The target is a bacterial DUF1353 domain-containing protein: MTIRHWVACRCLALATTSLLAHPAFSQDFGRYEGTVQTEWLEDGRKMRLLAPFTYYDHKGRKWDAPKDWVVDGASIPQVAWTFSGGPYEGKYRNASVVHDVGCDRKAQPWEDVHEVFYYGMLASGVEPWRAKIMYAAVYHFGPRWPRFVEVRDKTWRPRDVVPPHTVGAVKGSTAMVVASGSRAISGNDGNGSKTEKVAVVAINPPEKKFTAADFEELKGRIEASSATDSVSLQEIRNFVPTKQ

The starting design is a 65-residue minibinder: MKIKKAWVEPLPESSDPNVGLGIIETEDGELFAFQFDKKTMELYSPPFDPEKRKLYEEALEILKK

Predicted complex (target, then binder):
Amino acid sequence: MTIRHWVACRCLALATTSLLAHPAFSQDFGRYEGTVQTEWLEDGRKMRLLAPFTYYDHKGRKWDAPKDWVVDGASIPQVAWTFSGGPYEGKYRNASVVHDVGCDRKAQPWEDVHEVFYYGMLASGVEPWRAKIMYAAVYHFGPRWPRFVEVRDKTWRPRDVVPPHTVGAVKGSTAMVVASGSRAISGNDGNGSKTEKVAVVAINPPEKKFTAADFEELKGRIEASSATDSVSLQEIRNFVPTKQ
Amino acid sequence: MKIKKAWVEPLPESSDPNVGLGIIETEDGELFAFQFDKKTMELYSPPFDPEKRKLYEEALEILKK
């Protein structure tokens, strides 16, 4: 009588761990440091920051809102408040504080301040299509200010003013020389009698041309694509209204 | 870098009357621009470069005269 024992092969269930490839976030949405802490001022409209608040943007740049800075949401256009319920409501508050300080300070290009508002809203969990409507409002109706670039060029001529696009300025920006001169380049380049041109150039923003009707058309486009989030920031910036 | 002179230029098409445009000419003929608050005489967005920061702060002291 032979008893055969079946040796059960233990099939090790290979759990194929699919590494869920995180989408390649070469640009994350950034992060906040601190919390917005404020007191209302006597006018019932302005708020003073009681503690520092910082945003580190998607490019690693630091955007400070210092203690004692006064904010009032004035940098956020009325068309955005109608949509959001107010600049300091819920998930919009952190980004709105950073945006107010950036617009007051004017230390960075106005284009960057409005873009930081978008990514700052995403970092707070605002839906992308909602953040895009808010971005459209600040981009087209929000504050704009000039920036200044320092130029030097051995071959520079007065008509060869730095085109605004070479410094990342938007289409329709203009350039104006606000100071210029020549300097000797006395480095041992043969006879040592060479000069280079130097200038400070103002890059002025384009005029704001968007109407309320234009905004409603763009907002409708963004809303219609909300399920796919297919309208880019570039398309928002370059939007051509039907009535143009 | 040594400052030869510093002066204020008008801000073209500026909507903020409190922002000043400072221009620096160095002894070797370079030009630099910076923005400052006219009321507080403080830099807007001080540069990360310590040498530029020092230069702009020195220029502000000249402009206070």

The site centers on target strands carrying F148, V149, E150 and R152, the stretch from V178 to R183, and V198 to V200. A helix and loop running from D104 to Q108 also contribute. The binder meets this surface mainly with its second and third strands and some of its loops. All structures here are models, and each effect on binding comes from a calculation on the interface, not from an experiment. Each variant is compared with the reference, meaning the best design up to that point.

I23F is predicted to weaken binding greatly. In the reference, I23 on the binder's second strand rests against target A179 and V200. The variant cannot be placed reliably on the target, so its contacts are unknown, but a rigid aromatic ring may be too bulky for this small aliphatic patch.

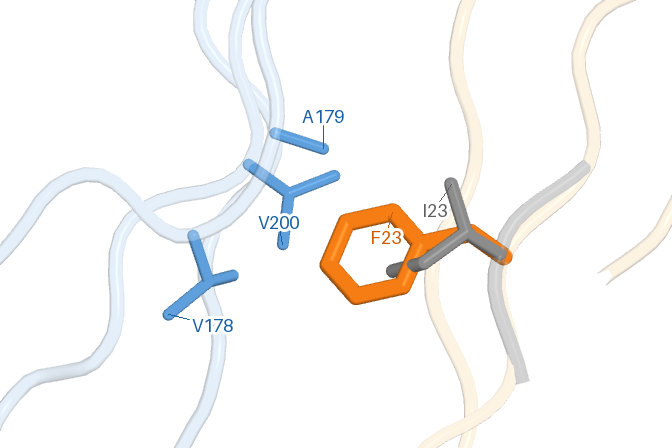
I23F overlaid on the reference pose near target V178, A179 and V200, with the old side chain in gray, the new one in orange and target residues in blue. Each close-up shows one of several predicted models, with close polar atoms joined by dashes; only those that persist from model to model count as bonds in the text.

E9W scores far below the reference. E9, on the binder's first strand, only grazes target V178, and the tryptophan variant has no dependable bound model. Losing such a light contact does not explain so large a drop.

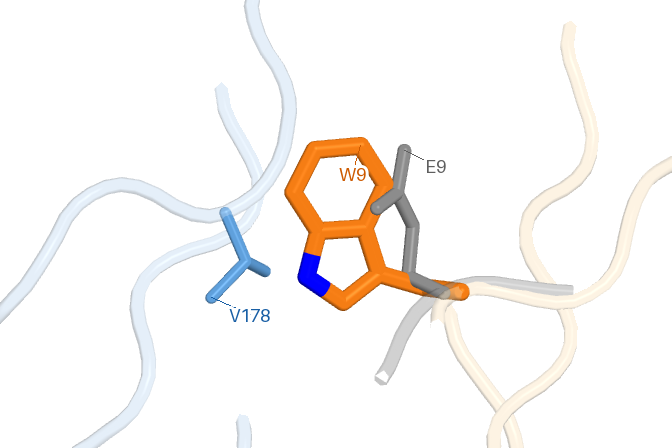
E9W overlaid on the reference pose, beside target V178.

With L21W, the design is predicted to bind much more weakly. L21 on the second strand lies against the ring of target F148. Tryptophan could in principle stack with that ring, but the variant finds no convincing placement, which suggests that the indole fits less well than leucine.

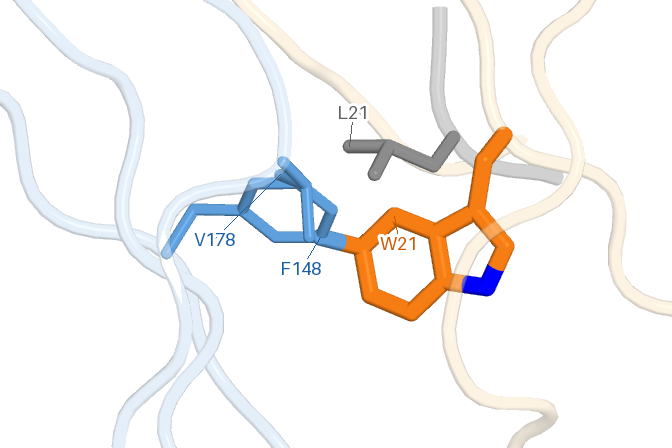
L21W with target F148 and V178.

F32G scores below the reference. F32 on the third strand leans on target E150, and without it the binding mode becomes uncertain. Glycine removes the whole side chain and is a poor strand former, so the cost could come from lost contact, a looser strand or both.

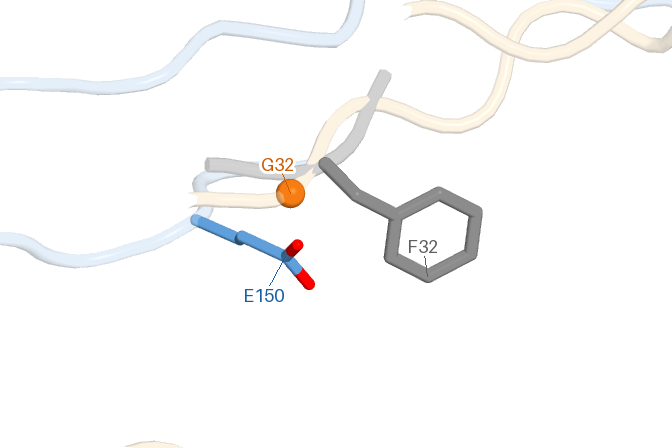
F32G next to target E150.

The substitution I23L is predicted to weaken binding sharply, again leaving no trustworthy pose. Leucine has the same size and much the same hydrophobicity as isoleucine, so bulk alone cannot account for the results at this position. Isoleucine's branch at the beta carbon probably matters, either for the fit against target A179 and V200 or for holding the strand in shape.

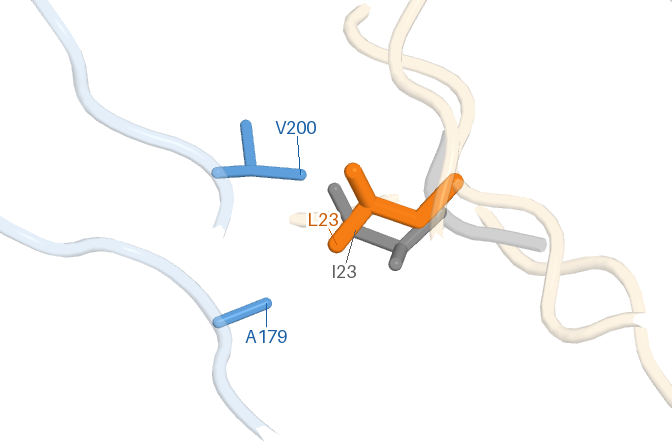
L23 compared with I23 in the I23L variant, by target A179 and V200.

L31W comes out far below the reference. L31 on the third strand nestles among target A179, S180, V198 and A199. How the variant would sit is unresolved, but a surface already closely met by leucine plausibly has no room for tryptophan.

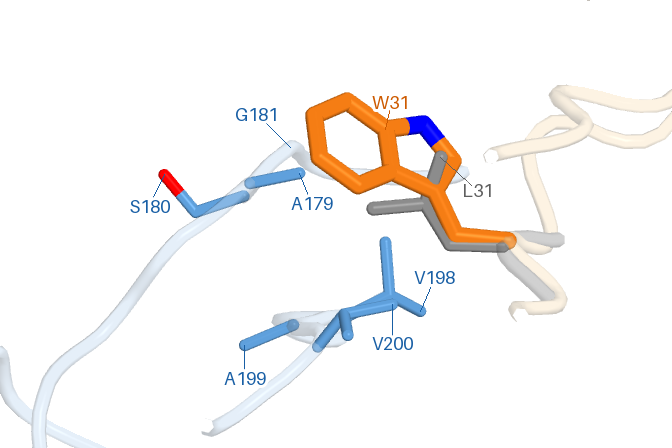
L31W overlaid on the reference pose, among target A179, S180, G181, V198, A199 and V200.

E30D is predicted to strengthen binding. Like the glutamate, the aspartate at this third-strand position forms salt bridges with target R152 and R183 and lies against R183. It also comes near the like charge of target E196, while binder S45 gains contact with target R105. The shorter side chain may hold the same charge pairs with less flexibility, though the contacts do not settle the reason. This variant becomes the reference.

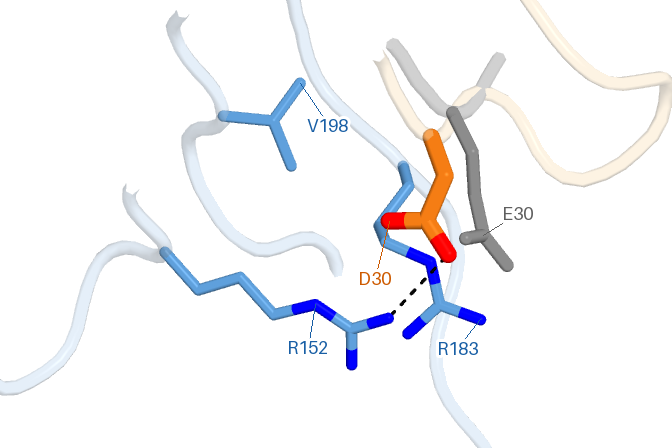
E30D with target R152, R183 and V198.

A33Q scores below the new reference. A33 on the third strand makes a backbone hydrogen bond to target E150 and touches V200. Glutamine keeps both, adds side-chain contact with F148 and E150, and hydrogen-bonds to the F148 backbone. Binder P12 shifts from target M176 to N204, and S15 reaches P146 and N204. However, binder L31 loses target A199 and F32 loses E150, so the long polar side chain may make its contacts at its neighbors' expense.

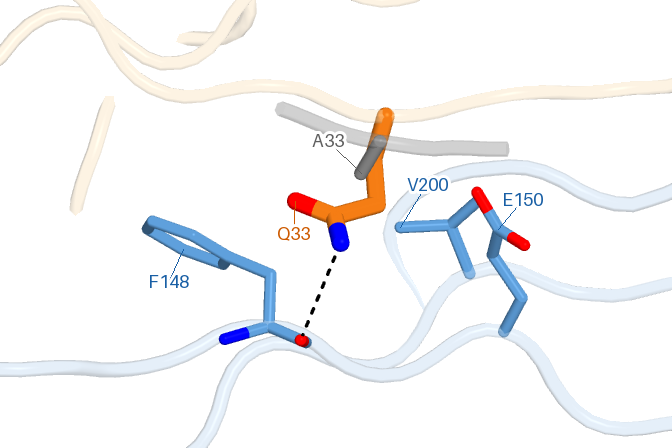
A33Q with target F148, E150 and V200.

Q35H leaves predicted binding essentially unchanged. In the reference, Q35 on the third strand touches target F148 and hydrogen-bonds to the backbone of K106. Histidine keeps the F148 contact without the hydrogen bond, and binder P12, S45 and F48 lose contact with target M176, R105 and R61, respectively. These losses seem to cost little overall, and the substitution is not carried forward.

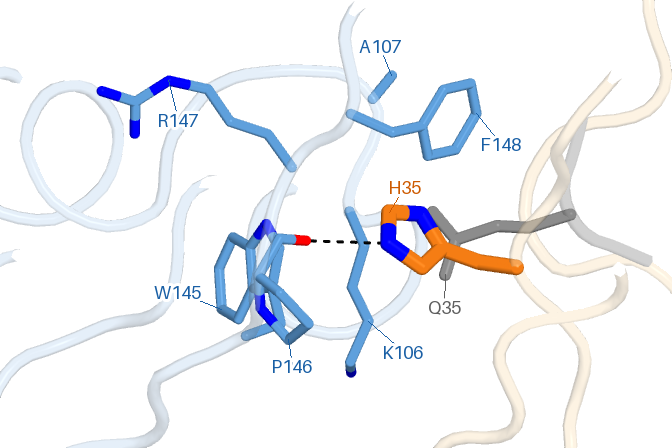
Q35H with target K106, A107, W145, P146, R147 and F148.

The L31F variant is predicted to bind far more weakly. Leucine's fit among target A179, S180, V198 and A199 gives way to an uncertain placement of the binder. Taken with the tryptophan result, this suggests that the patch suits a compact aliphatic side chain better than an aromatic one.

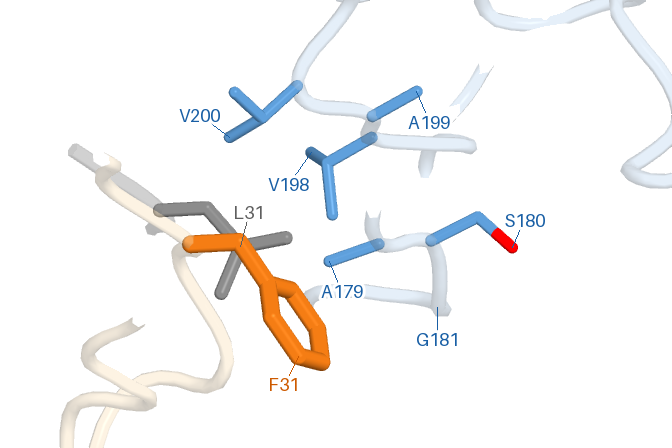
L31F among target A179, S180, G181, V198, A199 and V200.

Y56S falls far below the reference. Y56, on the binder's helix, only brushes target E150, yet the serine variant has no reliable pose. The direct contact hardly explains this; the tyrosine may also help to support the binder's own fold.

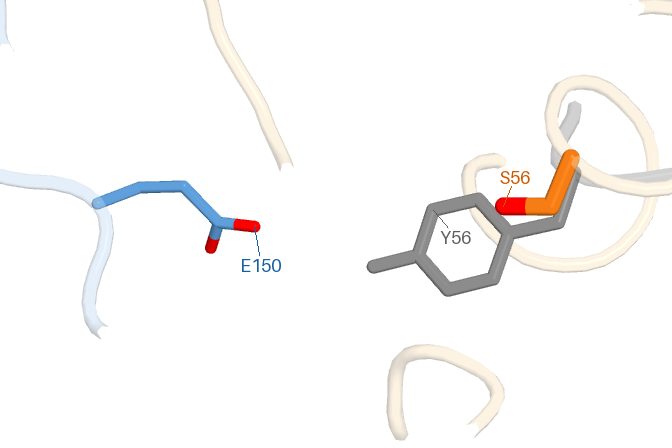
Y56S overlaid on the reference pose, near target E150.

With A33V, the design is predicted to bind more tightly. Valine retains the backbone hydrogen bond to target E150 and the contact with V200, and its side chain now also meets F148, V149 and E150. Binder Y44 gains target A107, while P12, S45 and F48 lose M176, R105 and W63, respectively. Valine is compact, nonpolar and well suited to strands, so it likely fills space left by alanine without the disturbance seen with glutamine. The reference now carries E30D and A33V.

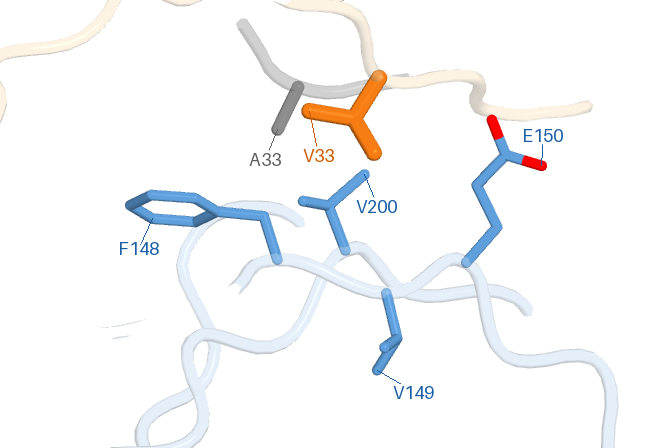
A33V with target F148, V149, E150 and V200.

Q35H, made on this background, scores above the reference. Here Q35 already sits differently, touching target A107 and hydrogen-bonding to its backbone, and histidine preserves both interactions. The gains are in a binder loop, where E13 meets target K106 and D16 forms a salt bridge with R105. The benefit may therefore be indirect, and the earlier neutral result shows that it depends on context. Q35H is carried forward.

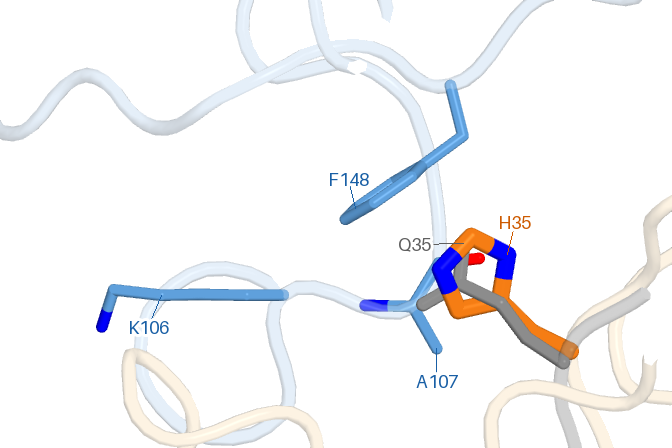
Q35H on the A33V background, with target K106, A107 and F148.

L21Y is predicted to weaken binding substantially. Tyrosine still lies against target F148, as leucine does, but the nearby binder loop changes. D16 gains contact with target K106, while E13 loses it and S14 loses its hydrogen bonds to the backbone of D104 and R105. The larger ring appears to unsettle that loop.

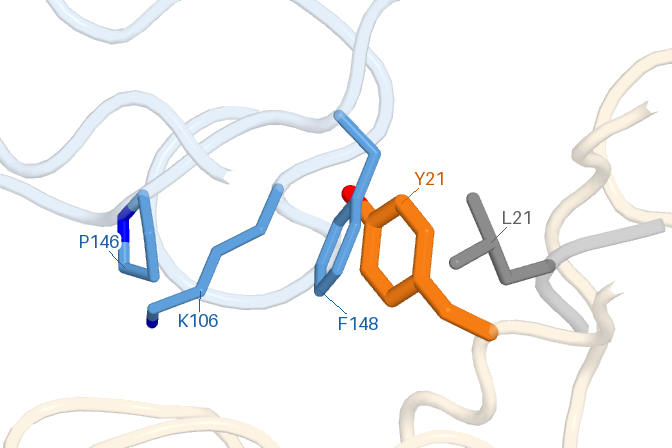
L21Y with target K106, P146 and F148.

L21D also scores far below the reference, with no credible bound arrangement. Aspartate puts a charge where leucine offers a nonpolar surface to target F148. Since both larger aromatics and a small acid fare poorly, this position seems to need hydrophobicity and moderate size together.

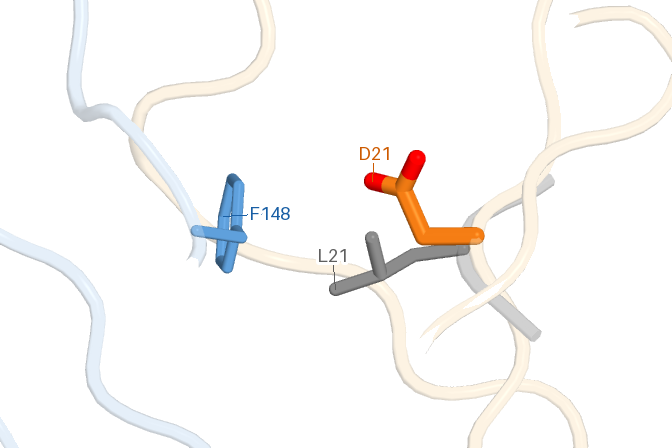
L21D overlaid on the reference pose, beside target F148.

The best design overall combines E30D, A33V and Q35H. It scores far above the starting design, and its interface is modelled with confidence: MKIKKAWVEPLPESSDPNVGLGIIETEDGDLFVFHFDKKTMELYSPPFDPEKRKLYEEALEILKK

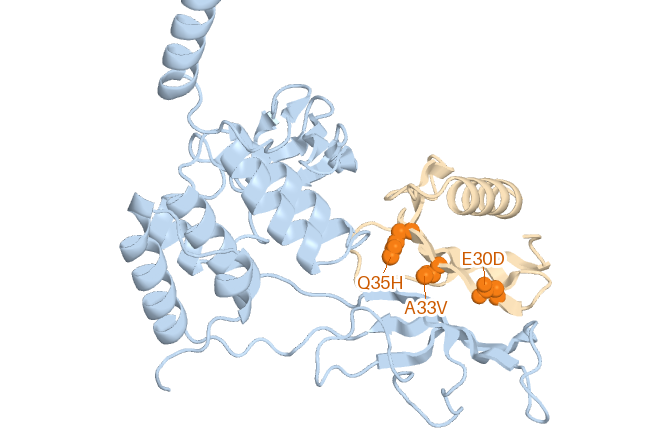
The final complex, with the target in pale blue, the binder in pale orange and the side chains that differ from the start as orange spheres.

For this target, the predictions favor a closely fitted aliphatic center on the binder: leucine at 21 against target F148, isoleucine at 23 against A179 and V200, leucine at 31 among A179, S180, V198 and A199, and valine at 33 against F148, E150 and V200. Backbone hydrogen bonds from binder 31 and 33 to target R152 and E150 align the third strand.

Around that center, the models favor polar partners. Binder D30 pairs with target R152, and D28 with R183. F32, K52 and Y56 surround target E150. With valine at 33, histidine is preferred at 35, next to target A107, and the binder loop from E13 to D16 engages D104 to K106.

The predictions argue against aromatics at 21, 23 and 31, a negative charge at 21, leucine at 23 and glutamine at 33. They also disfavor stripping the rings from 32 or 56 and putting tryptophan at 9, so a light contact with the target does not mean that a position is free to change.